# Designing a nanobody against a bacterial DUF5678 domain-containing protein

Target, a bacterial DUF5678 domain-containing protein (possibly one domain of it): MTTRIVVDLPDNIYRRIETLARQSQRDVNDVVAEVVARSVRPFPVNTNRETMAREAAAFQRLHPSLVKEFAGRYVAILDGNLVDHDHDPVALLRRVRGNYPGRTVLRRKVEQVPEVILHFPSPRLSSRQ

Starting nanobody: QVQLVESGGGLVQAGGSLRLSCAASGFSISSSIVHWYRQAPGKEREWVAAIGPSGRNTHYADSVKGRFTISRDNAKNTVYLQMNSLKPEDTAVYYCNVILQPTIDEVRSYWGQGTQVTVSA

Structure prediction before any mutation:
Amino acid sequence: MTTRIVVDLPDNIYRRIETLARQSQRDVNDVVAEVVARSVRPFPVNTNRETMAREAAAFQRLHPSLVKEFAGRYVAILDGNLVDHDHDPVALLRRVRGNYPGRTVLRRKVEQVPEVILHFPSPRLSSRQ
Amino acid sequence: QVQLVESGGGLVQAGGSLRLSCAASGFSISSSIVHWYRQAPGKEREWVAAIGPSGRNTHYADSVKGRFTISRDNAKNTVYLQMNSLKPEDTAVYYCNVILQPTIDEVRSYWGQGTQVTVSA
Repeated sequence: MTTRIVVDLPDNIYRRIETLARQSQRDVNDVVAEVVARSVRPFPVNTNRETMAREAAAFQRLHPSLVKEFAGRYVAILDGNLVDHDHDPVALLRRVRGNYPGRTVLRRKVEQVPEVILHFPSPRLSSRQ
Repeated sequence: QVQLVESGGGLVQAGGSLRLSCAASGFSISSSIVHWYRQAPGKEREWVAAIGPSGRNTHYADSVKGRFTISRDNAKNTVYLQMNSLKPEDTAVYYCNVILQPTIDEVRSYWGQGTQVTVSA
């Protein structure tokens, strides 16, 4: 599955990409996609990245409700639902691993702000659908 | 509606045993983690034990490990806390707790009204 975006590039950056494309006899769009892919690397973890993105979205959706009862606590989200919480993140991890073996479970601390979203271009692993 | 009712509390001498029950109504506990908490006079509510949906995964606070056993009977929609080798410091009101998500955007914590456990020296 691919997503199309439109970006404005500084002329000097575009010319460098154009040179790389010409030297390798490739389309400019393919060079851009390759450079972006190398800069935005997934962590070397299992195939649960899409699931974790869904759980992160669920956490953000639930956050107004979560902050009312669970501010300062750690919560565990599975399949879009809050399934556990604790003040102690180690205790929470132990229970989650015991109760949901092999499952991808998001664990997050409930802060007053659900997540800091970086507004700068950054080669960090951050996913939203 | 959603309700949790604790029972089985009482007065017992140190070294004795009690079995608490947490009966749920208005929802099925079969997919939920159920917790026990307790609150001693003048203290904050503290976590005691938890049991996963299958009943096979149990977790205990260090202060009760080896003495308390949590179990569940999903057919009866009930969770139990077997408390053995009771000590005066176990004196508290005991609460069961479950977390439900009534809507995709809302999570709620539900508590029973509690059952008093008093352990005399």

The site combines a helical stretch of the target (R61 to F70), a strand region (N81 to H85) and a patch around R95, N99 and Y100. Numbering is sequential along each chain, with no antibody scheme. Every structure here, and every gain, loss or neutral result, is a computational estimate. The starting nanobody, our first running best, has no reliable pose.

## CDR2 and its neighbors

Q: What does G52S do in CDR2?

A: The modelled interface improves greatly, and this design becomes the running best. A pose emerges, but serine only grazes target N99, too little to explain the gain.

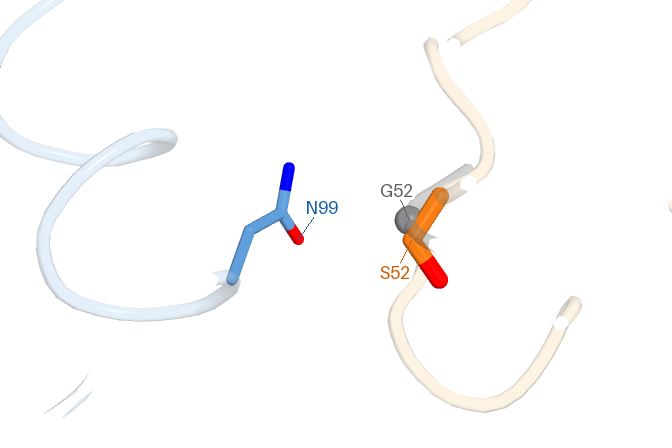
G52S beside target N99, with the old side chain gray, the new one orange and target residues blue. Here and below, any dashes link polar atoms that lie close in one sampled model; only those that persist from model to model count as bonds in the text.

Q: What happens with H35K/H59N/V107N, one substitution per CDR?

A: The design ranks far lower and has no dependable pose. Binder H35 had hydrogen-bonded to target D84 and H59 to target N99, with both resting on target R95. Binder V107 lay against target L62, L66, F70 and L82, a greasy surface that probably suits asparagine poorly, though any of the three could be responsible.

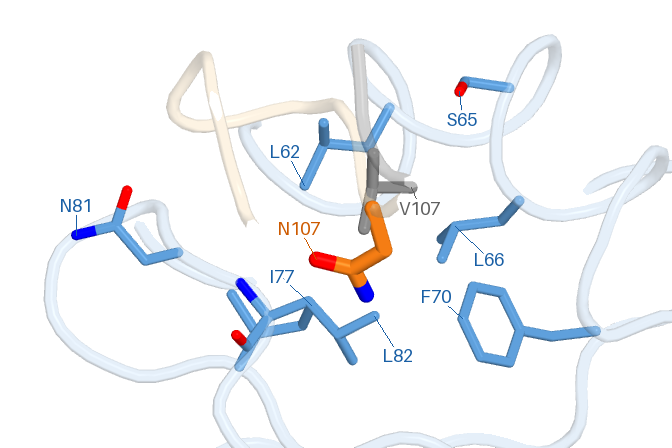
V107N, overlaid on the earlier pose, near target L62, L66, F70 and L82.

Q: How does I33W fare in CDR1?

A: It is predicted to destabilize the complex strongly. Isoleucine packed against target D84, whereas tryptophan leaves the pose uncertain, perhaps because this arrangement cannot accommodate its ring.

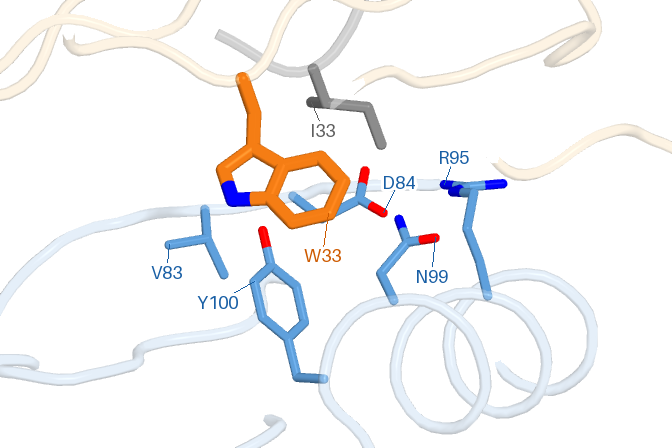
I33W near target V83, D84 and Y100.

## CDR3 and the target's strand

Q: What about I99S/I104V/R108W in CDR3?

A: The predicted effect is strongly negative, and the nanobody docks differently. Binder position 99 leaves target L82, D84 and H85 to skim L93 and R97. Position 104 moves from target R61 to A53, and tryptophan finds no lasting partner. Losing the hydrophobic side chain at 99 may contribute.

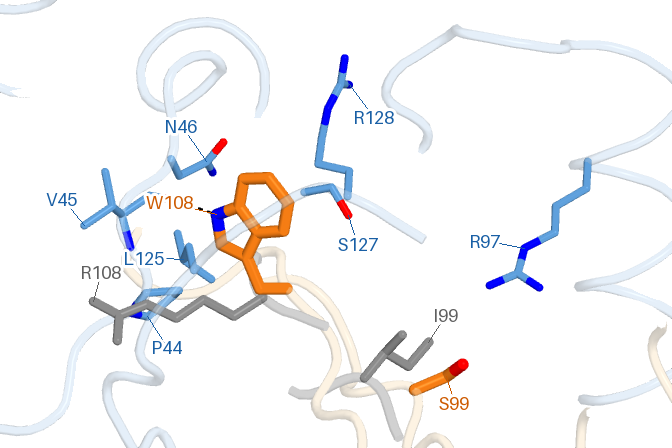
R108W and I99S near target R97, L125 and R128, with the old binder overlaid on the new pose.

Q: How does H35F/I99P/E106F/S109A compare?

A: It ranks lower, again in a different pose. Binder F35, unable to keep histidine's hydrogen bond to target D84, joins P99 against target L93. Binder F106 reaches target E34 and R38, while position 109 loses target F70. The new packing apparently fails to replace the old.

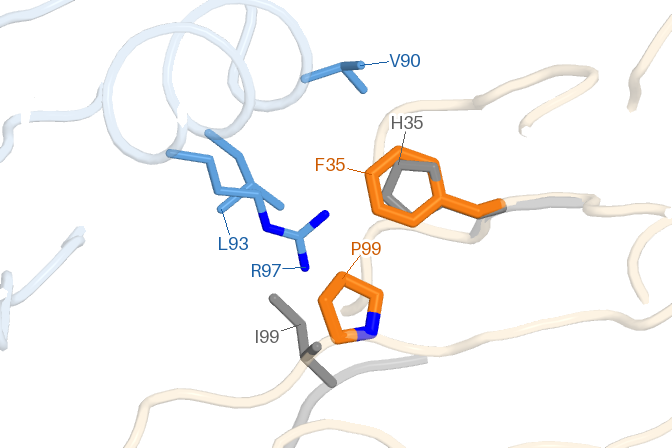
I99P and H35F near target V90, L93 and R97, with the old binder overlaid on the new pose.

Q: What does S31N/I99L/T103N/D105F do?

A: The combination is computed to be favorable and becomes the running best. Binder L99 keeps target L82 and H85 but releases D84. Binder F105 gives up aspartate's salt bridge yet still lies against target R61, whose flat charged group can suit an aromatic ring. Binder N103 brushes target L62, and N31 has no regular partner.

Binder I33 also shifts from target D84 to V83, and H35 now hydrogen-bonds to that valine's backbone. No single substitution can claim the gain.

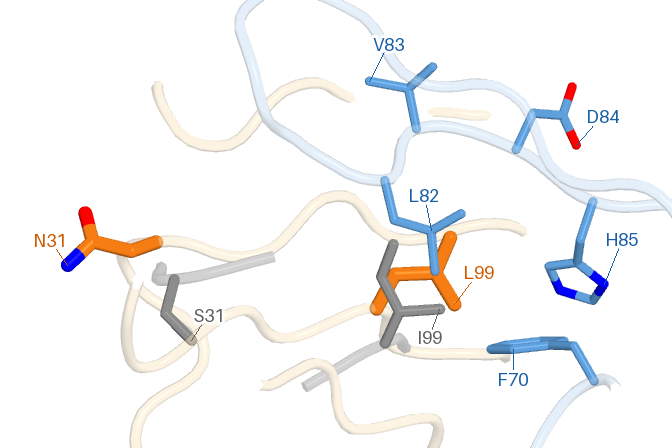
I99L and S31N near target F70, L82 and H85, with the old binder overlaid on the new pose.

## Around target V83 and R61

Q: What does I33W do on this background?

A: The modelled interface deteriorates. Tryptophan keeps target V83 and adds Y100, and binder S109 gains a backbone hydrogen bond to target E69. However, binder Q101 loses its hydrogen bond to target N81, so the extra bulk may carry a cost elsewhere.

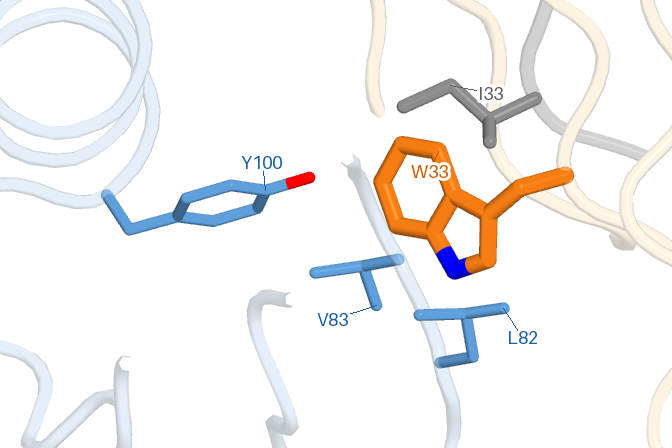
I33W beside target L82, V83 and Y100.

Q: And I104A, in CDR3?

A: The rank is essentially unchanged, so the running best stays. Isoleucine leaned on target R61, while alanine merely grazes R61 and L62, suggesting that this packing matters little.

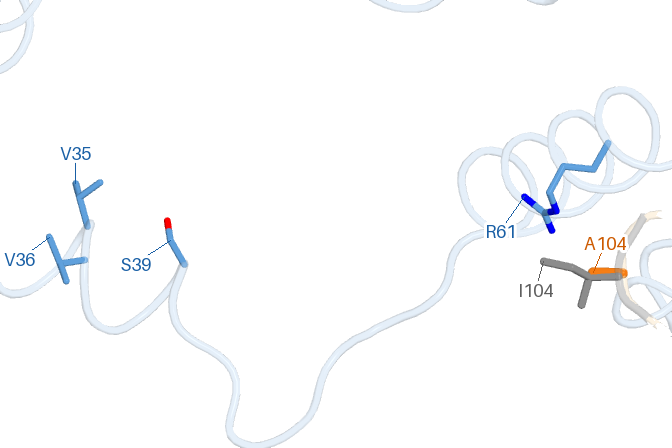
I104A near target V35, V36, S39 and R61.

Q: How does I33V fare?

A: The predicted effect is strongly negative. Valine, one carbon shorter, still meets target V83, and the binder even gains backbone hydrogen bonds to target R61 and E69. The contacts do not explain the drop.

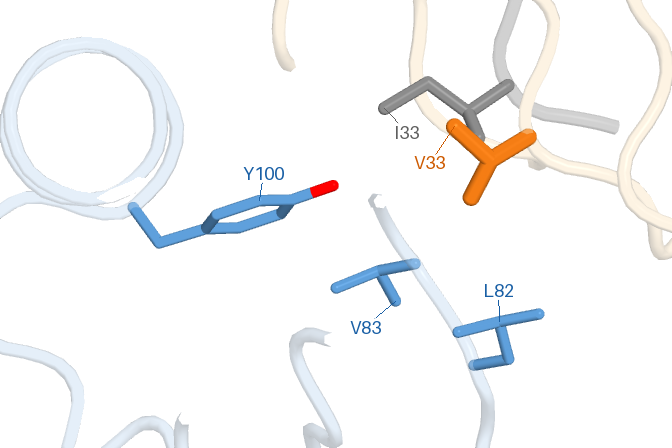
I33V beside target L82, V83 and Y100.

Q: What comes of S52G/L99P/I104R/F105D?

A: The design ranks lower. Binder P99 retains target L82 and H85, and D105 restores the salt bridge to target R61, but R104 puts a positive charge beside that same arginine. Binder I33 and H35 slip from target V83 back toward D84. Charge repulsion and proline's constraint on the loop are both plausible costs.

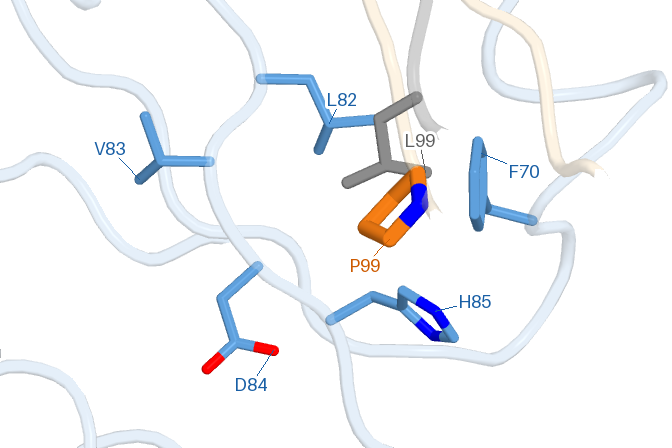
L99P near target F70, L82 and H85.

Q: What about I33W/S52G/I104A?

A: Together these are predicted to stabilize the complex, giving a new running best. Binder W33 spans target V83 and Y100, G52 makes no lasting contact, and A104 only skims target R61 and L62. Binder H59 gains target Y100 and L99 gains target F70, although Q101 again loses its hydrogen bond to target N81.

On the same background, I33W alone ranks lower and I104A alone is neutral, so the benefit seems to depend on context. Glycine may let the neighboring loop adjust to tryptophan, but no design isolates that effect.

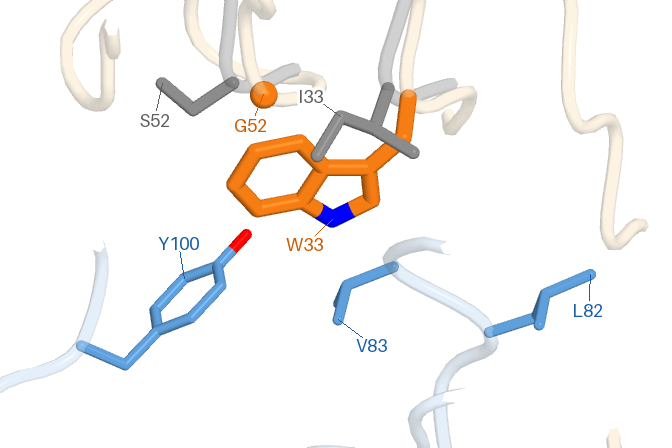
I33W and S52G near target L82, V83 and Y100.

## The hydrophobic patch and its rim

Q: What does L99E/F105R/V107I/R108T do to CDR3?

A: It is computed to be highly unfavorable, leaving no trustworthy pose. Glutamate puts a charge where binder L99 met target F70, L82 and H85, and arginine replaces the ring beside positively charged target R61. Either could hurt, as could enlarging binder V107. Binder R108 had only brushed target E69.

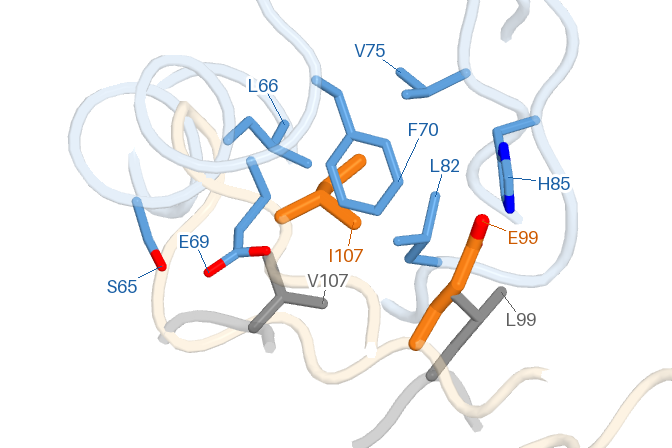
L99E and V107I, overlaid on the earlier pose, near target L66, F70, L82 and H85.

Q: How does W33F/L99I/F105Y/V107Y compare?

A: It ranks far lower, and the pose becomes uncertain. Tyrosine may be too large for binder V107's place against target S65, L66 and L82. The other three substitutions are conservative but all alter packing residues, so the cause remains open.

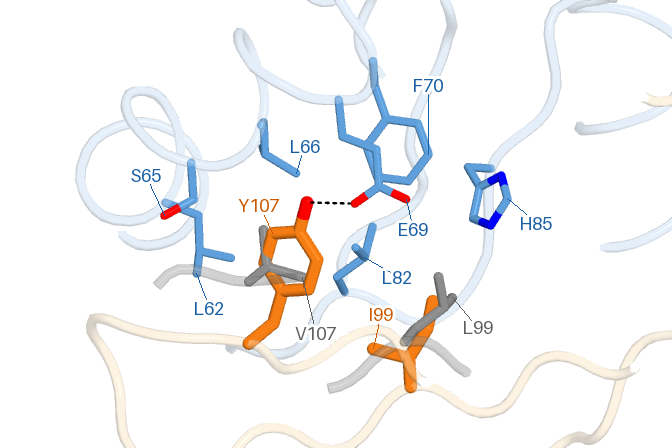
V107Y and L99I near target S65, L66, F70 and L82.

Q: What happens with S28T/N31S/W33P in CDR1?

A: The modelled interface deteriorates sharply. Binder positions 28 and 31 have no steady partners before or after, whereas proline gives up tryptophan's contacts with target V83 and Y100. Binder H59 also loses target Y100, and N97 its hydrogen bond to target H85. Position 33 is the likeliest cause.

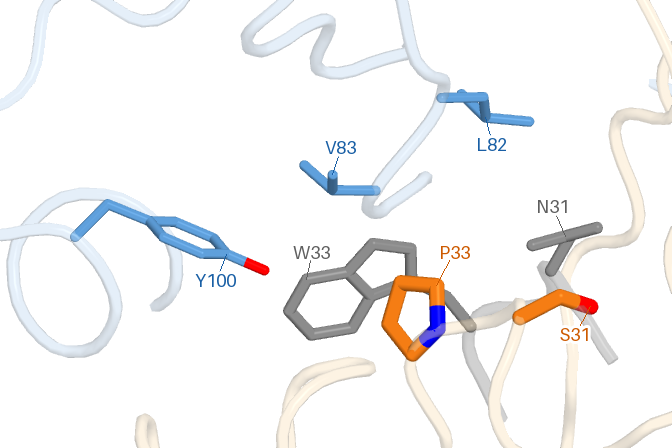
W33P and N31S near target L82, V83 and Y100.

Q: And W33S/Q101L/E106D?

A: These are predicted to destabilize the complex severely, and no convincing pose remains. Serine lacks tryptophan's packing surface, and leucine's side chain cannot replace binder Q101's hydrogen bonds to the backbone of target G80 and L82. Binder E106 had only grazed target L62 and S65, making it a weaker suspect.

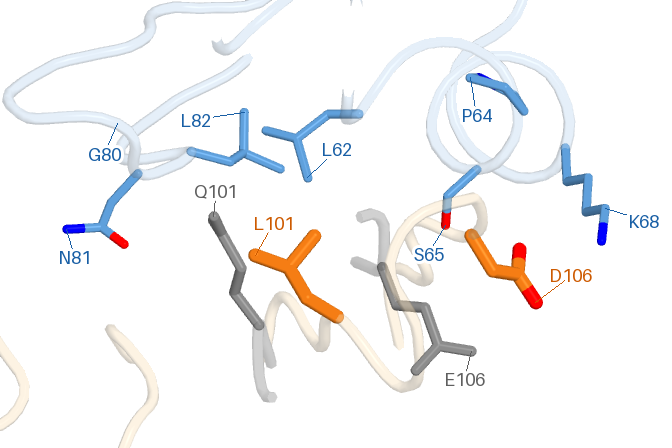
Q101L and E106D, overlaid on the earlier pose, near target L62, S65, G80 and L82.

## What this target wants

The best design overall carries S31N/I33W/I99L/T103N/I104A/D105F, with glycine restored at 52. It ranks far above the start and has a confidently predicted interface.

Final nanobody: QVQLVESGGGLVQAGGSLRLSCAASGFSISNSWVHWYRQAPGKEREWVAAIGPSGRNTHYADSVKGRFTISRDNAKNTVYLQMNSLKPEDTAVYYCNVLLQPNAFEVRSYWGQGTQVTVSA

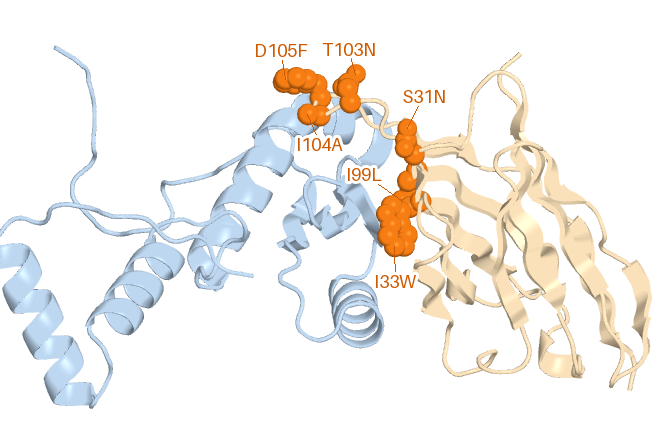
The final complex, with the target pale blue, the binder pale orange and side chains that differ from the start as orange spheres.

The predictions favor moderately sized hydrophobic side chains at the center: binder L99 against target F70, L82 and H85, and V107 against target S65, L66 and L82. Aromatics flank them, with binder F105 on target R61 and framework W47 on target R95. Binder W33 covers target V83 and Y100, but is favored only in the design that also has G52 and A104.

Polar partners complete the modelled interface. Binder H35, H59 and Q101 hydrogen-bond to the target's backbone at V83, N99 and G80/L82 respectively, and binder N97 to target H85. Binder position 104 tolerates alanine.

The predictions disfavor shrinking binder position 33, placing positive charge beside target R61, putting polar residues or proline at binder 99, and replacing binder H35, Q101 or V107. Most of these warnings come from grouped substitutions, so they remain inferences.